# Reading the Interface Between a Nanobody and a Bacterial PH Domain

The target is a bacterial Pleckstrin homology domain-containing protein from Paenibacillus abyssi, possibly just one domain of it. The site comprises an N-terminal strand, its flanking loops and a helix near the C-terminus.

Target sequence: MKARIVITKHEMIISILPIYKKSIILESITYIKQIGIKPIQEFGGWGIRWNGKKQGLIMQGDEGVEIGISNGKSLVISSRNAEKIYNALNENWKLNRHSKK

Starting nanobody: QVQLQESGGGLVQAGGSLRLSCAASGNTSSIFATGWYRQAPGKEREFVASIFFNGNTNYADSVKGRFTISRDNAKNTVYLQMNSLKPEDTAVYYCAVSLSFDVDFGPELDYWGQGTQVTVSS

Co-folded model of the target and the binder:
């Protein structure tokens, strides 16, 4: 199982074939951070998960990105490419916040 | 939908300079990145340079130090300044825009111009 992550100027689109797709509007993001993930301890396993506080897209590896949303919820994505995801999203997210003035 | 029009190609002697322009029209507010690609006869199209909406630029090794990509947001135009031209730079140059960046595979090249010929004579 592998997530396809696409970033536009306005949103992050996460797809896990065949049926999962989620879009996050960049303006709604309140924080982005790289994290370590313990799948069993934090989410009870792998796959699409909910641990009572956070939704997890828990794939292989123990690295990931946590994304906070303005409604108080957060999303965790595990990926071997966590640093690439963080860098792409963080740069794009920062520009959207500043370009609105 | 974005439409692209390249201009500025032509014939130039080795060591000379040209500036290519890529004028964008249509729904330009969604452009994530603009890039230049070139194709010489009998060869595959290759990457030359790109500029992202955040100002980041990338260059192929063969053109670093000689070519500069830049953008005029007021005119919705991206430029490729080509200096110290060599016969091996002879190609049709295409601009392409991407509306999105795939984290694994890079910019998705959604729209292309029709190309402009650059010929460098020795």

Numbering runs sequentially along each chain, without an antibody scheme. All structures and binding outcomes here are computed, not measured. Every swap is in the binder, and each variant is compared with its parent, the best design so far.

## 1. Position 100

Problem: The swap is S to T at position 100, where the CDR3 serine grazes target V6, I7 and T8. Does it hurt binding?

Solution: Yes, predicted binding suffers, and the parent stays. No reliable pose emerges, though threonine's extra methyl may crowd the target strand.

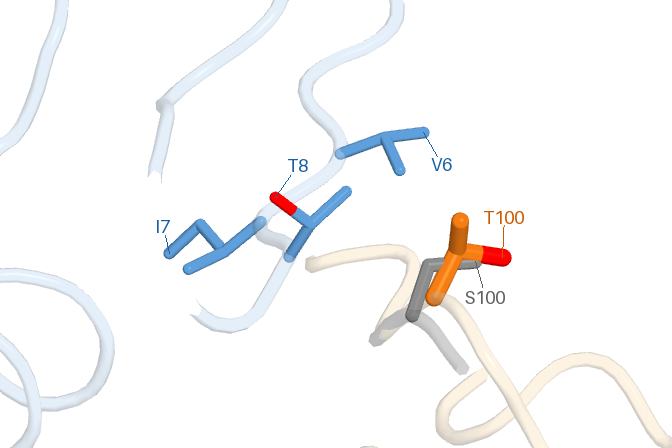
S to T at position 100, with the old side chain gray, the new one orange, and target V6, I7 and T8 blue. In every panel, a dashed line is a polar contact in that particular model; only those that persist from model to model count as bonds in the text.

## 2. Positions 31, 53, 101 and 104

Problem: The swaps are I to E at position 31, F to H at 53, F to L at 101 and D to W at 104. Binder I31 brushes target K9, and F53 rests on target K9 and N92. Binder F101 pairs backbones with target I7 and touches A88, while binder D104 bonds to target K2 and N81. Does this variant bind less or more avidly?

Solution: Far less avidly, by prediction. Its placement is uncertain, but losing aromatic packing and a salt bridge could both contribute.

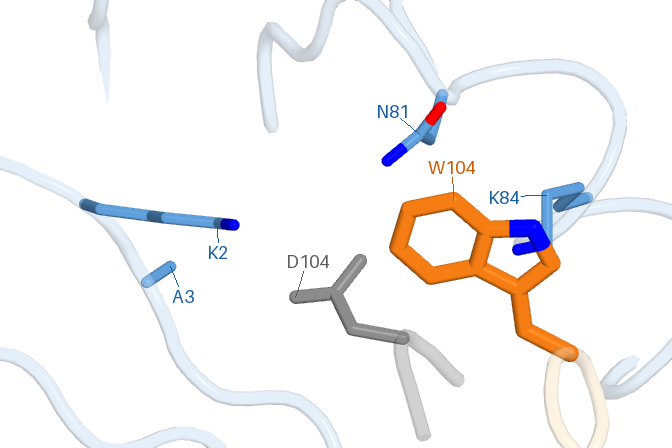
D to W at position 104, overlaid on the parent's pose near target K2, A3, N81 and K84.

## 3. Position 102

Problem: In CDR3, D102 forms a salt bridge with target R4 and lies against V6. Is D to I at position 102 harmful or helpful?

Solution: Harmful, the model predicts, without settling on a pose. Isoleucine cannot pair with arginine's charge, which probably explains the drop.

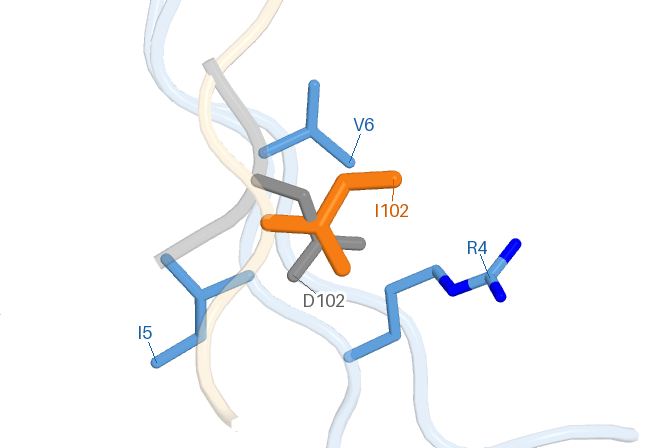
D to I at position 102, beside target R4, I5 and V6.

## 4. Positions 32 and 108

Problem: The swaps are F to Y at position 32 and E to R at 108. In CDR1, F32 touches target T8 and N92; in CDR3, E108 forms a salt bridge with target R4. Is this a weaker binder?

Solution: It is predicted to be stronger, in fact, and both swaps carry forward. Binder Y32 covers target I7, T8, K9 and N92 and hydrogen-bonds to N92, while binder R108 has no lasting partner. The tyrosine may outweigh the lost bridge, but this variant cannot separate the swaps.

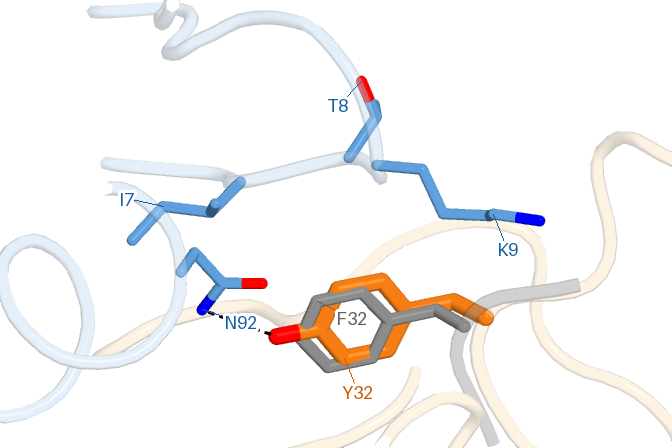
F to Y at position 32, beside target I7, T8, K9 and N92.

## 5. Positions 32, 99, 100 and 108

Problem: This variant has Y to N at position 32, L to F at 99, S to T at 100 and R to P at 108. Binder Y32 bonds to target N92, binder L99 and S100 skim target T8, and binder R108 is unengaged. Is binding unchanged?

Solution: No, computed binding falls sharply, with no dependable pose. Ring loss, the previously unfavorable threonine and proline's backbone restriction are all suspects.

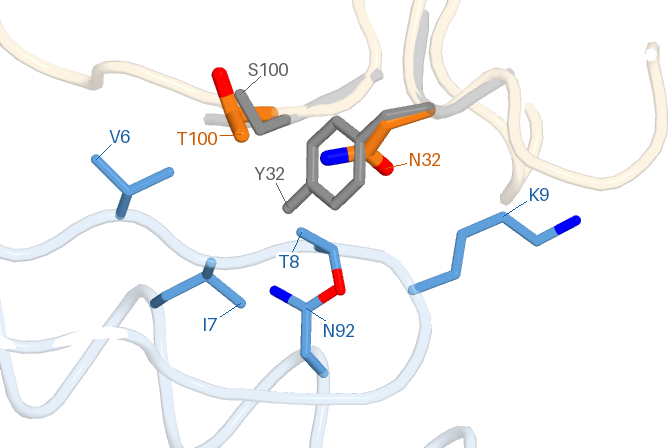
Y to N at position 32 and S to T at 100, overlaid on the parent's pose near target V6, I7, T8, K9 and N92.

## 6. Positions 32 and 102

Problem: Consider Y to H at position 32 and D to L at 102, replacing the partners of target N92 and R4, respectively. Worth it?

Solution: Probably not; binding is predicted to fall steeply. The pose is unresolved, but histidine offers less packing surface and leucine no charge, so two anchors may weaken together.

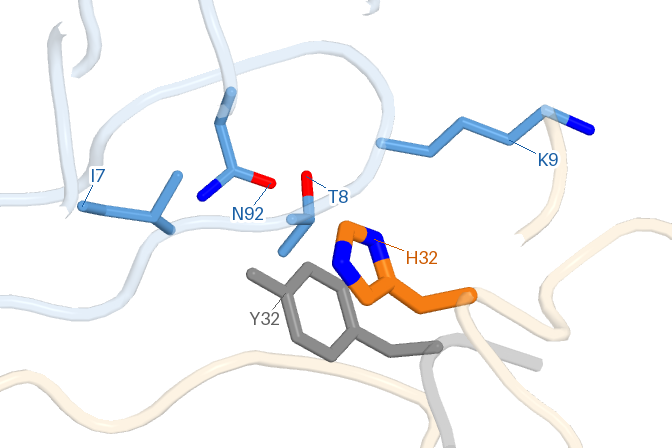
Y to H at position 32, beside target I7, T8, K9 and N92.

## 7. Positions 101 and 103

Problem: Binder F101 and V103 pair backbones with target I7 and I5, and between them touch target K84, I85 and A88. Do F to T at position 101 and V to T at 103 hurt binding?

Solution: Yes, badly, according to the model, which finds no convincing pose. Threonine suits strands, so the likelier problem is lost hydrophobic packing between the target's strand and helix.

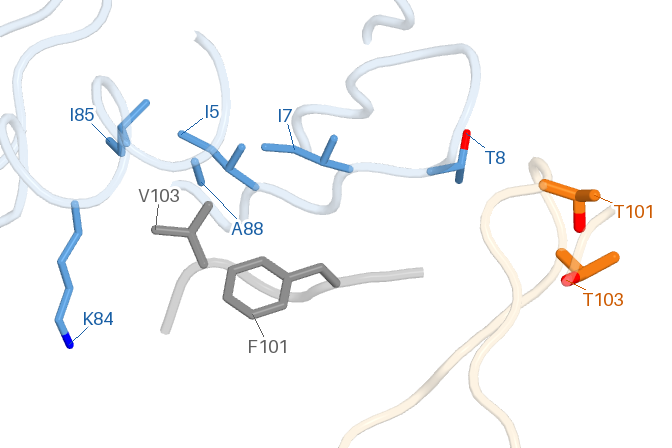
F to T at position 101 and V to T at 103, overlaid on the parent's pose near target I5, I7, T8, K84, I85 and A88.

## 8. Positions 32, 107, 108 and 109

Problem: The swaps are Y to F at position 32, P to G at 107, R to E at 108 and L to D at 109. Only Y32 steadily touches the target, around I7 through K9 and N92. Is binding less or more avid?

Solution: Much less avid in the prediction, with placement unclear. Removing the hydroxyl and loosening CDR3 with glycine may both matter.

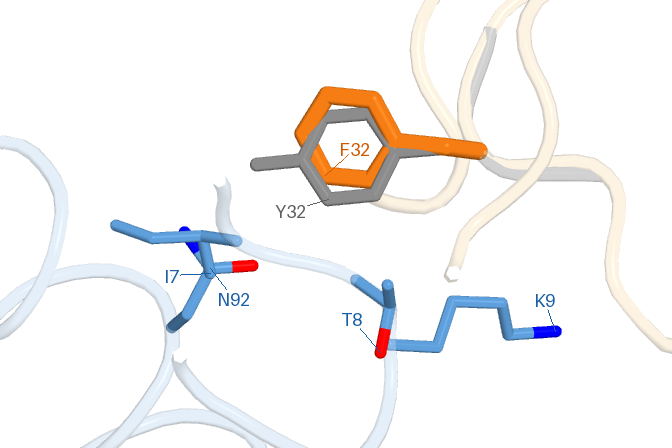
Y to F at position 32, overlaid on the parent's pose near target I7, T8, K9 and N92.

## 9. Position 52

Problem: In CDR2, F52 makes no persistent target contact. Is F to Y at position 52 harmful or helpful?

Solution: Helpful, by prediction, and this becomes the parent. Y52 makes no persistent contact here either, so the contacts leave the gain unexplained.

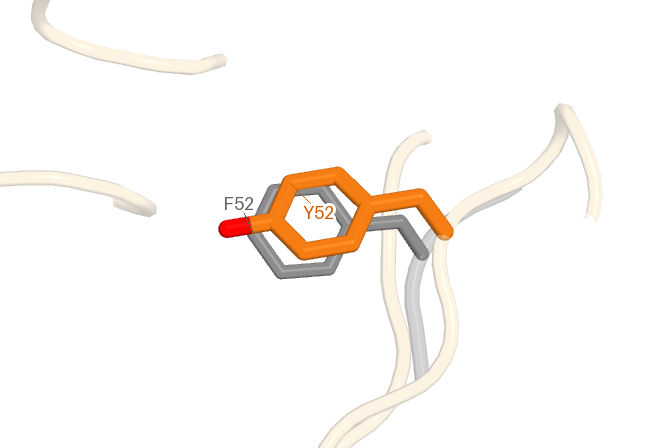
F to Y at position 52, with no target residue close enough to draw.

## 10. Positions 53 and 58

Problem: In CDR2, F53 leans on target K9, while N58 has no regular partner. Do F to Y at position 53 and N to R at 58 weaken the binder?

Solution: No, modelled binding is about equivalent, and the parent stays. Binder Y53 keeps target K9 and adds S99, but binder V103 loses target K84, perhaps an even trade.

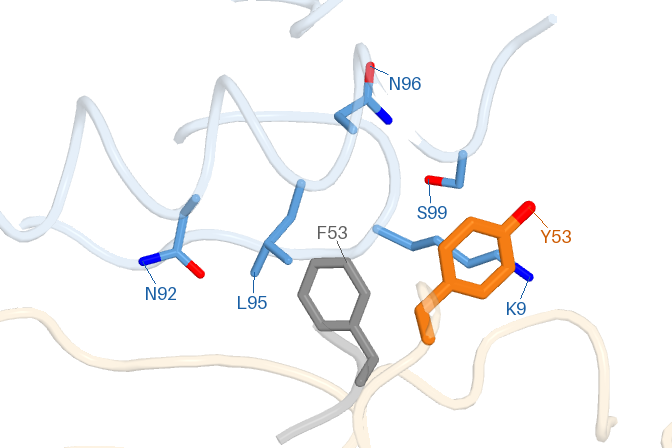
F to Y at position 53, beside target K9, N92, L95, N96 and S99.

## 11. Position 32

Problem: Binder Y32 lies across target I7, T8 and K9 and hydrogen-bonds to N92. Does Y to F at position 32 leave binding unchanged?

Solution: No, predicted binding goes down. F32 still touches target T8, K9 and N92, but loses I7 and the hydrogen bond. This swap isolates the hydroxyl, supporting its role in variant 4.

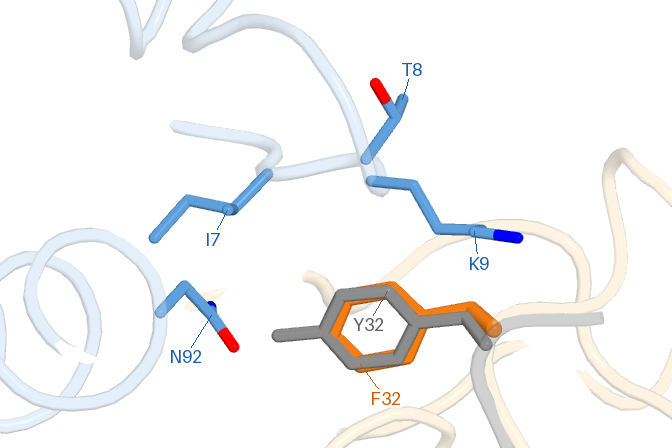
Y to F at position 32, beside target I7, T8, K9 and N92.

## 12. Position 30

Problem: In CDR1, S30 only brushes target K9. Is S to D at position 30 worth making?

Solution: Not for binding; little change is expected, and serine stays. Binder D30 hydrogen-bonds to target H10, but binder Y32 loses its packing against target K9, possibly cancelling the benefit.

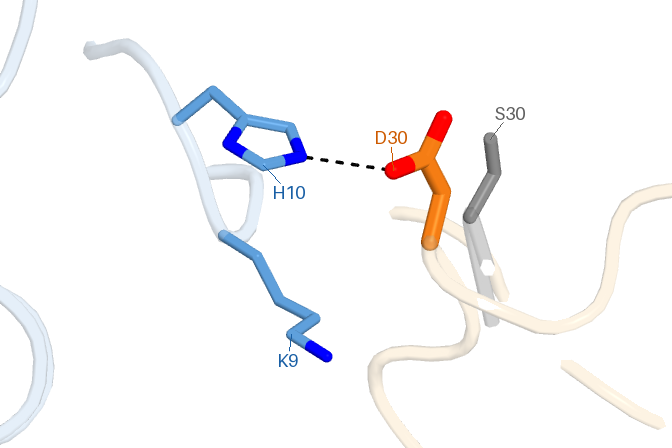
S to D at position 30, beside target K9 and H10.

## 13. Positions 53, 58, 107 and 109

Problem: This variant combines F to Y at position 53, N to R at 58, P to I at 107 and L to P at 109. Only F53 has a steady partner, target K9. Do the swaps hurt binding?

Solution: No, they are predicted to help, and all carry forward. Binder Y53 adds target L95, F101 adds target I7, and V103 trades target K84 for A88, while binder Y32 loses packing against target N92. The CDR2 pair is neutral in variant 10, so the CDR3 swaps may reseat their loop, alone or together with that pair.

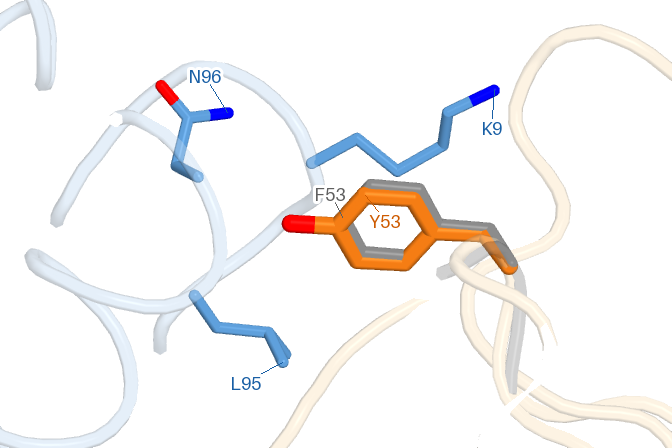
F to Y at position 53 near target K9, L95 and N96, with the old binder overlaid on the new pose.

## 14. Positions 29, 31, 53 and 102

Problem: The swaps are S to T at position 29, I to V at 31, Y to I at 53 and D to H at 102. The first three residues meet target K9, Y53 also meets target L95, and binder D102 pairs with target R4. Is binding less or more avid?

Solution: Far less avid, as computed. Binder T29 and V31 preserve their contacts, but I53 misses target L95 and H102 loses the bridge to target R4. Binder Y32, N54 and S100 also shed packing, although V103 gains target N81. The lost bridge plausibly contributes, echoing variant 3.

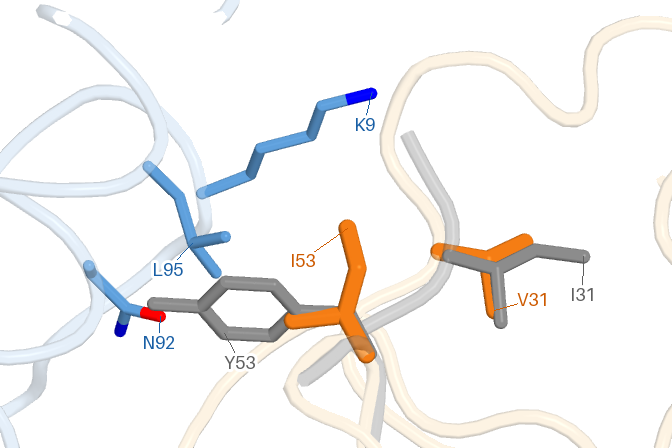
Y to I at position 53 and I to V at 31 near target K9, N92 and L95, with the old binder overlaid on the new pose.

## 15. Position 99

Problem: In CDR3, L99 scarcely reaches target T8. Is L to N at position 99 harmful or helpful?

Solution: Helpful in the model, so the swap is kept. Binder N99 likewise skims target T8, and binder S100 loses packing there. These contacts do not explain the improvement.

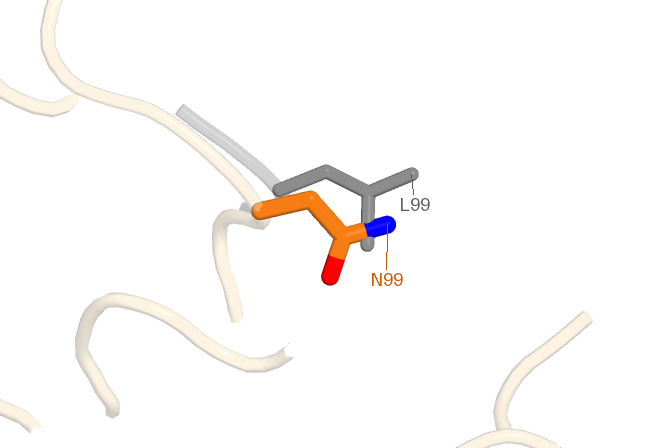
L to N at position 99, with no target residue near enough to show.

## 16. Positions 29, 54, 100 and 101

Problem: The swaps are S to D at position 29, N to Q at 54, S to P at 100 and F to S at 101. Binder S29 has a backbone hydrogen bond to target K9, and binder N54 touches target L95 and S99. Binder S100 grazes the strand, while F101 engages target I7 and N92. Is this a weaker binder?

Solution: Yes, it is predicted to be much weaker, with no trustworthy pose. Proline may distort the strand pairing, and serine cannot replace a ring's packing.

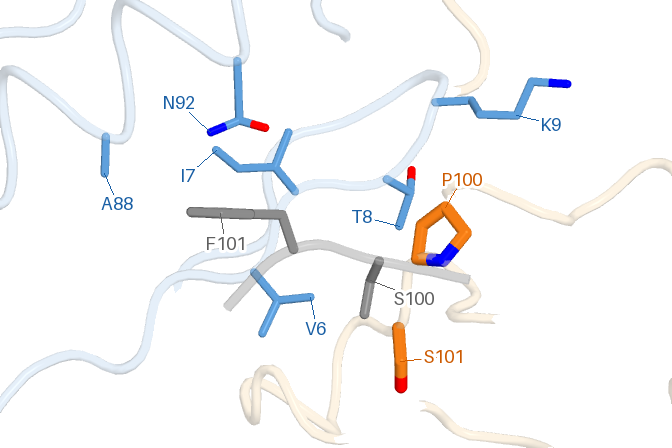
F to S at position 101 and S to P at 100, overlaid on the parent's pose near target V6, I7, T8, K9, A88 and N92.

## 17. Position 32

Problem: Binder Y32 now contacts target I7, T8, K9 and L95 and bonds to N92. Does Y to K at position 32 leave binding unchanged?

Solution: No, expected binding plunges, and the pose is uncertain. Lysine lacks the flat ring, and its charge may repel target K9.

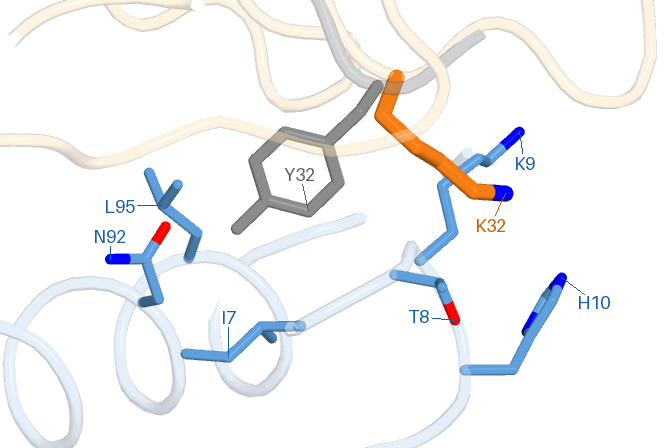
Y to K at position 32, overlaid on the parent's pose near target I7, T8, K9, H10, N92 and L95.

## 18. Positions 32 and 101

Problem: Consider Y to K at position 32 with F to Y at 101. Both old residues contact target I7 and N92. Worth it?

Solution: Probably not; a large loss is predicted, without a settled pose. Lysine alone is already very costly, so this says little about binder Y101.

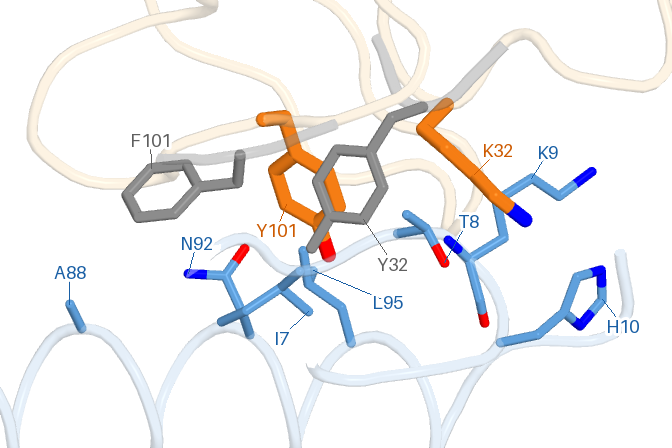
Y to K at position 32 and F to Y at 101, overlaid on the parent's pose near target I7, T8, K9, H10, A88, N92 and L95.

## 19. Position 101

Problem: Binder F101 pairs backbones with target I7 and presses against I7 and N92. Does F to L at position 101 hurt binding?

Solution: Yes, modelled binding weakens. L101 keeps the backbone bond but loses the packing. Binder Y52 also loses target L95, and binder V103 trades target A88 for I7 and K84. Hydrophobicity alone seems insufficient without the ring's size and shape.

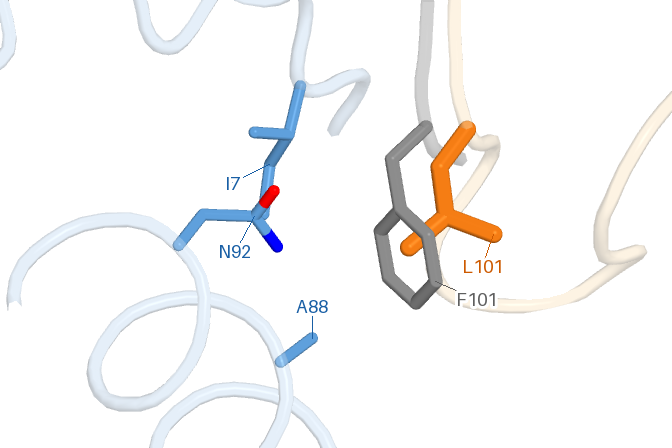
F to L at position 101, beside target I7, A88 and N92.

## What the target wants

The best design is variant 15, predicted to bind far better than the start, with moderate confidence in its interface.

Final sequence: QVQLQESGGGLVQAGGSLRLSCAASGNTSSIYATGWYRQAPGKEREFVASIYYNGNTRYADSVKGRFTISRDNAKNTVYLQMNSLKPEDTAVYYCAVSNSFDVDFGIRPDYWGQGTQVTVSS

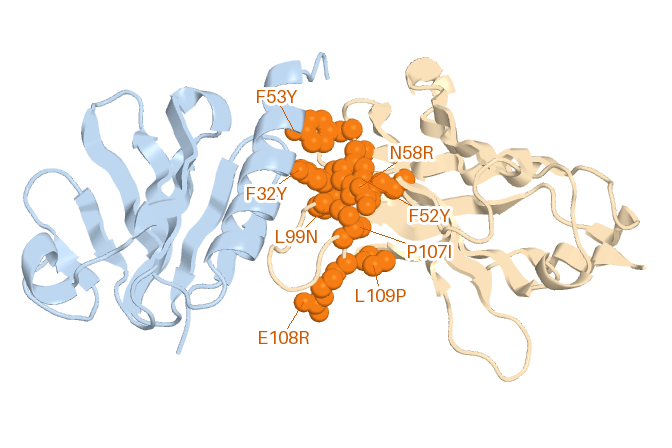
The final complex, with the target pale blue, the binder pale orange and side chains that differ from the start as orange spheres.

The predictions favor a CDR3 that pairs with the target strand at I7 and I5, using phenylalanine at binder position 101 and a hydrophobic valine at 103, both also reaching the helix. Aspartates at 102 and 104 meet target R4 and K2. Of these four positions, only 101 and 102 are tested alone.

In CDR1, they favor tyrosine at 32, whose ring covers the end of the strand and whose hydroxyl reaches target N92. In CDR2, Y52, Y53, N54 and N56 gather around target L95. Binder N99 and the combination containing I107 and P109 are favored too, although these three residues make little direct contact.

The predictions argue against removing the ring or hydroxyl at 32, the ring at 101 or the charge at 102, and against threonine at 100.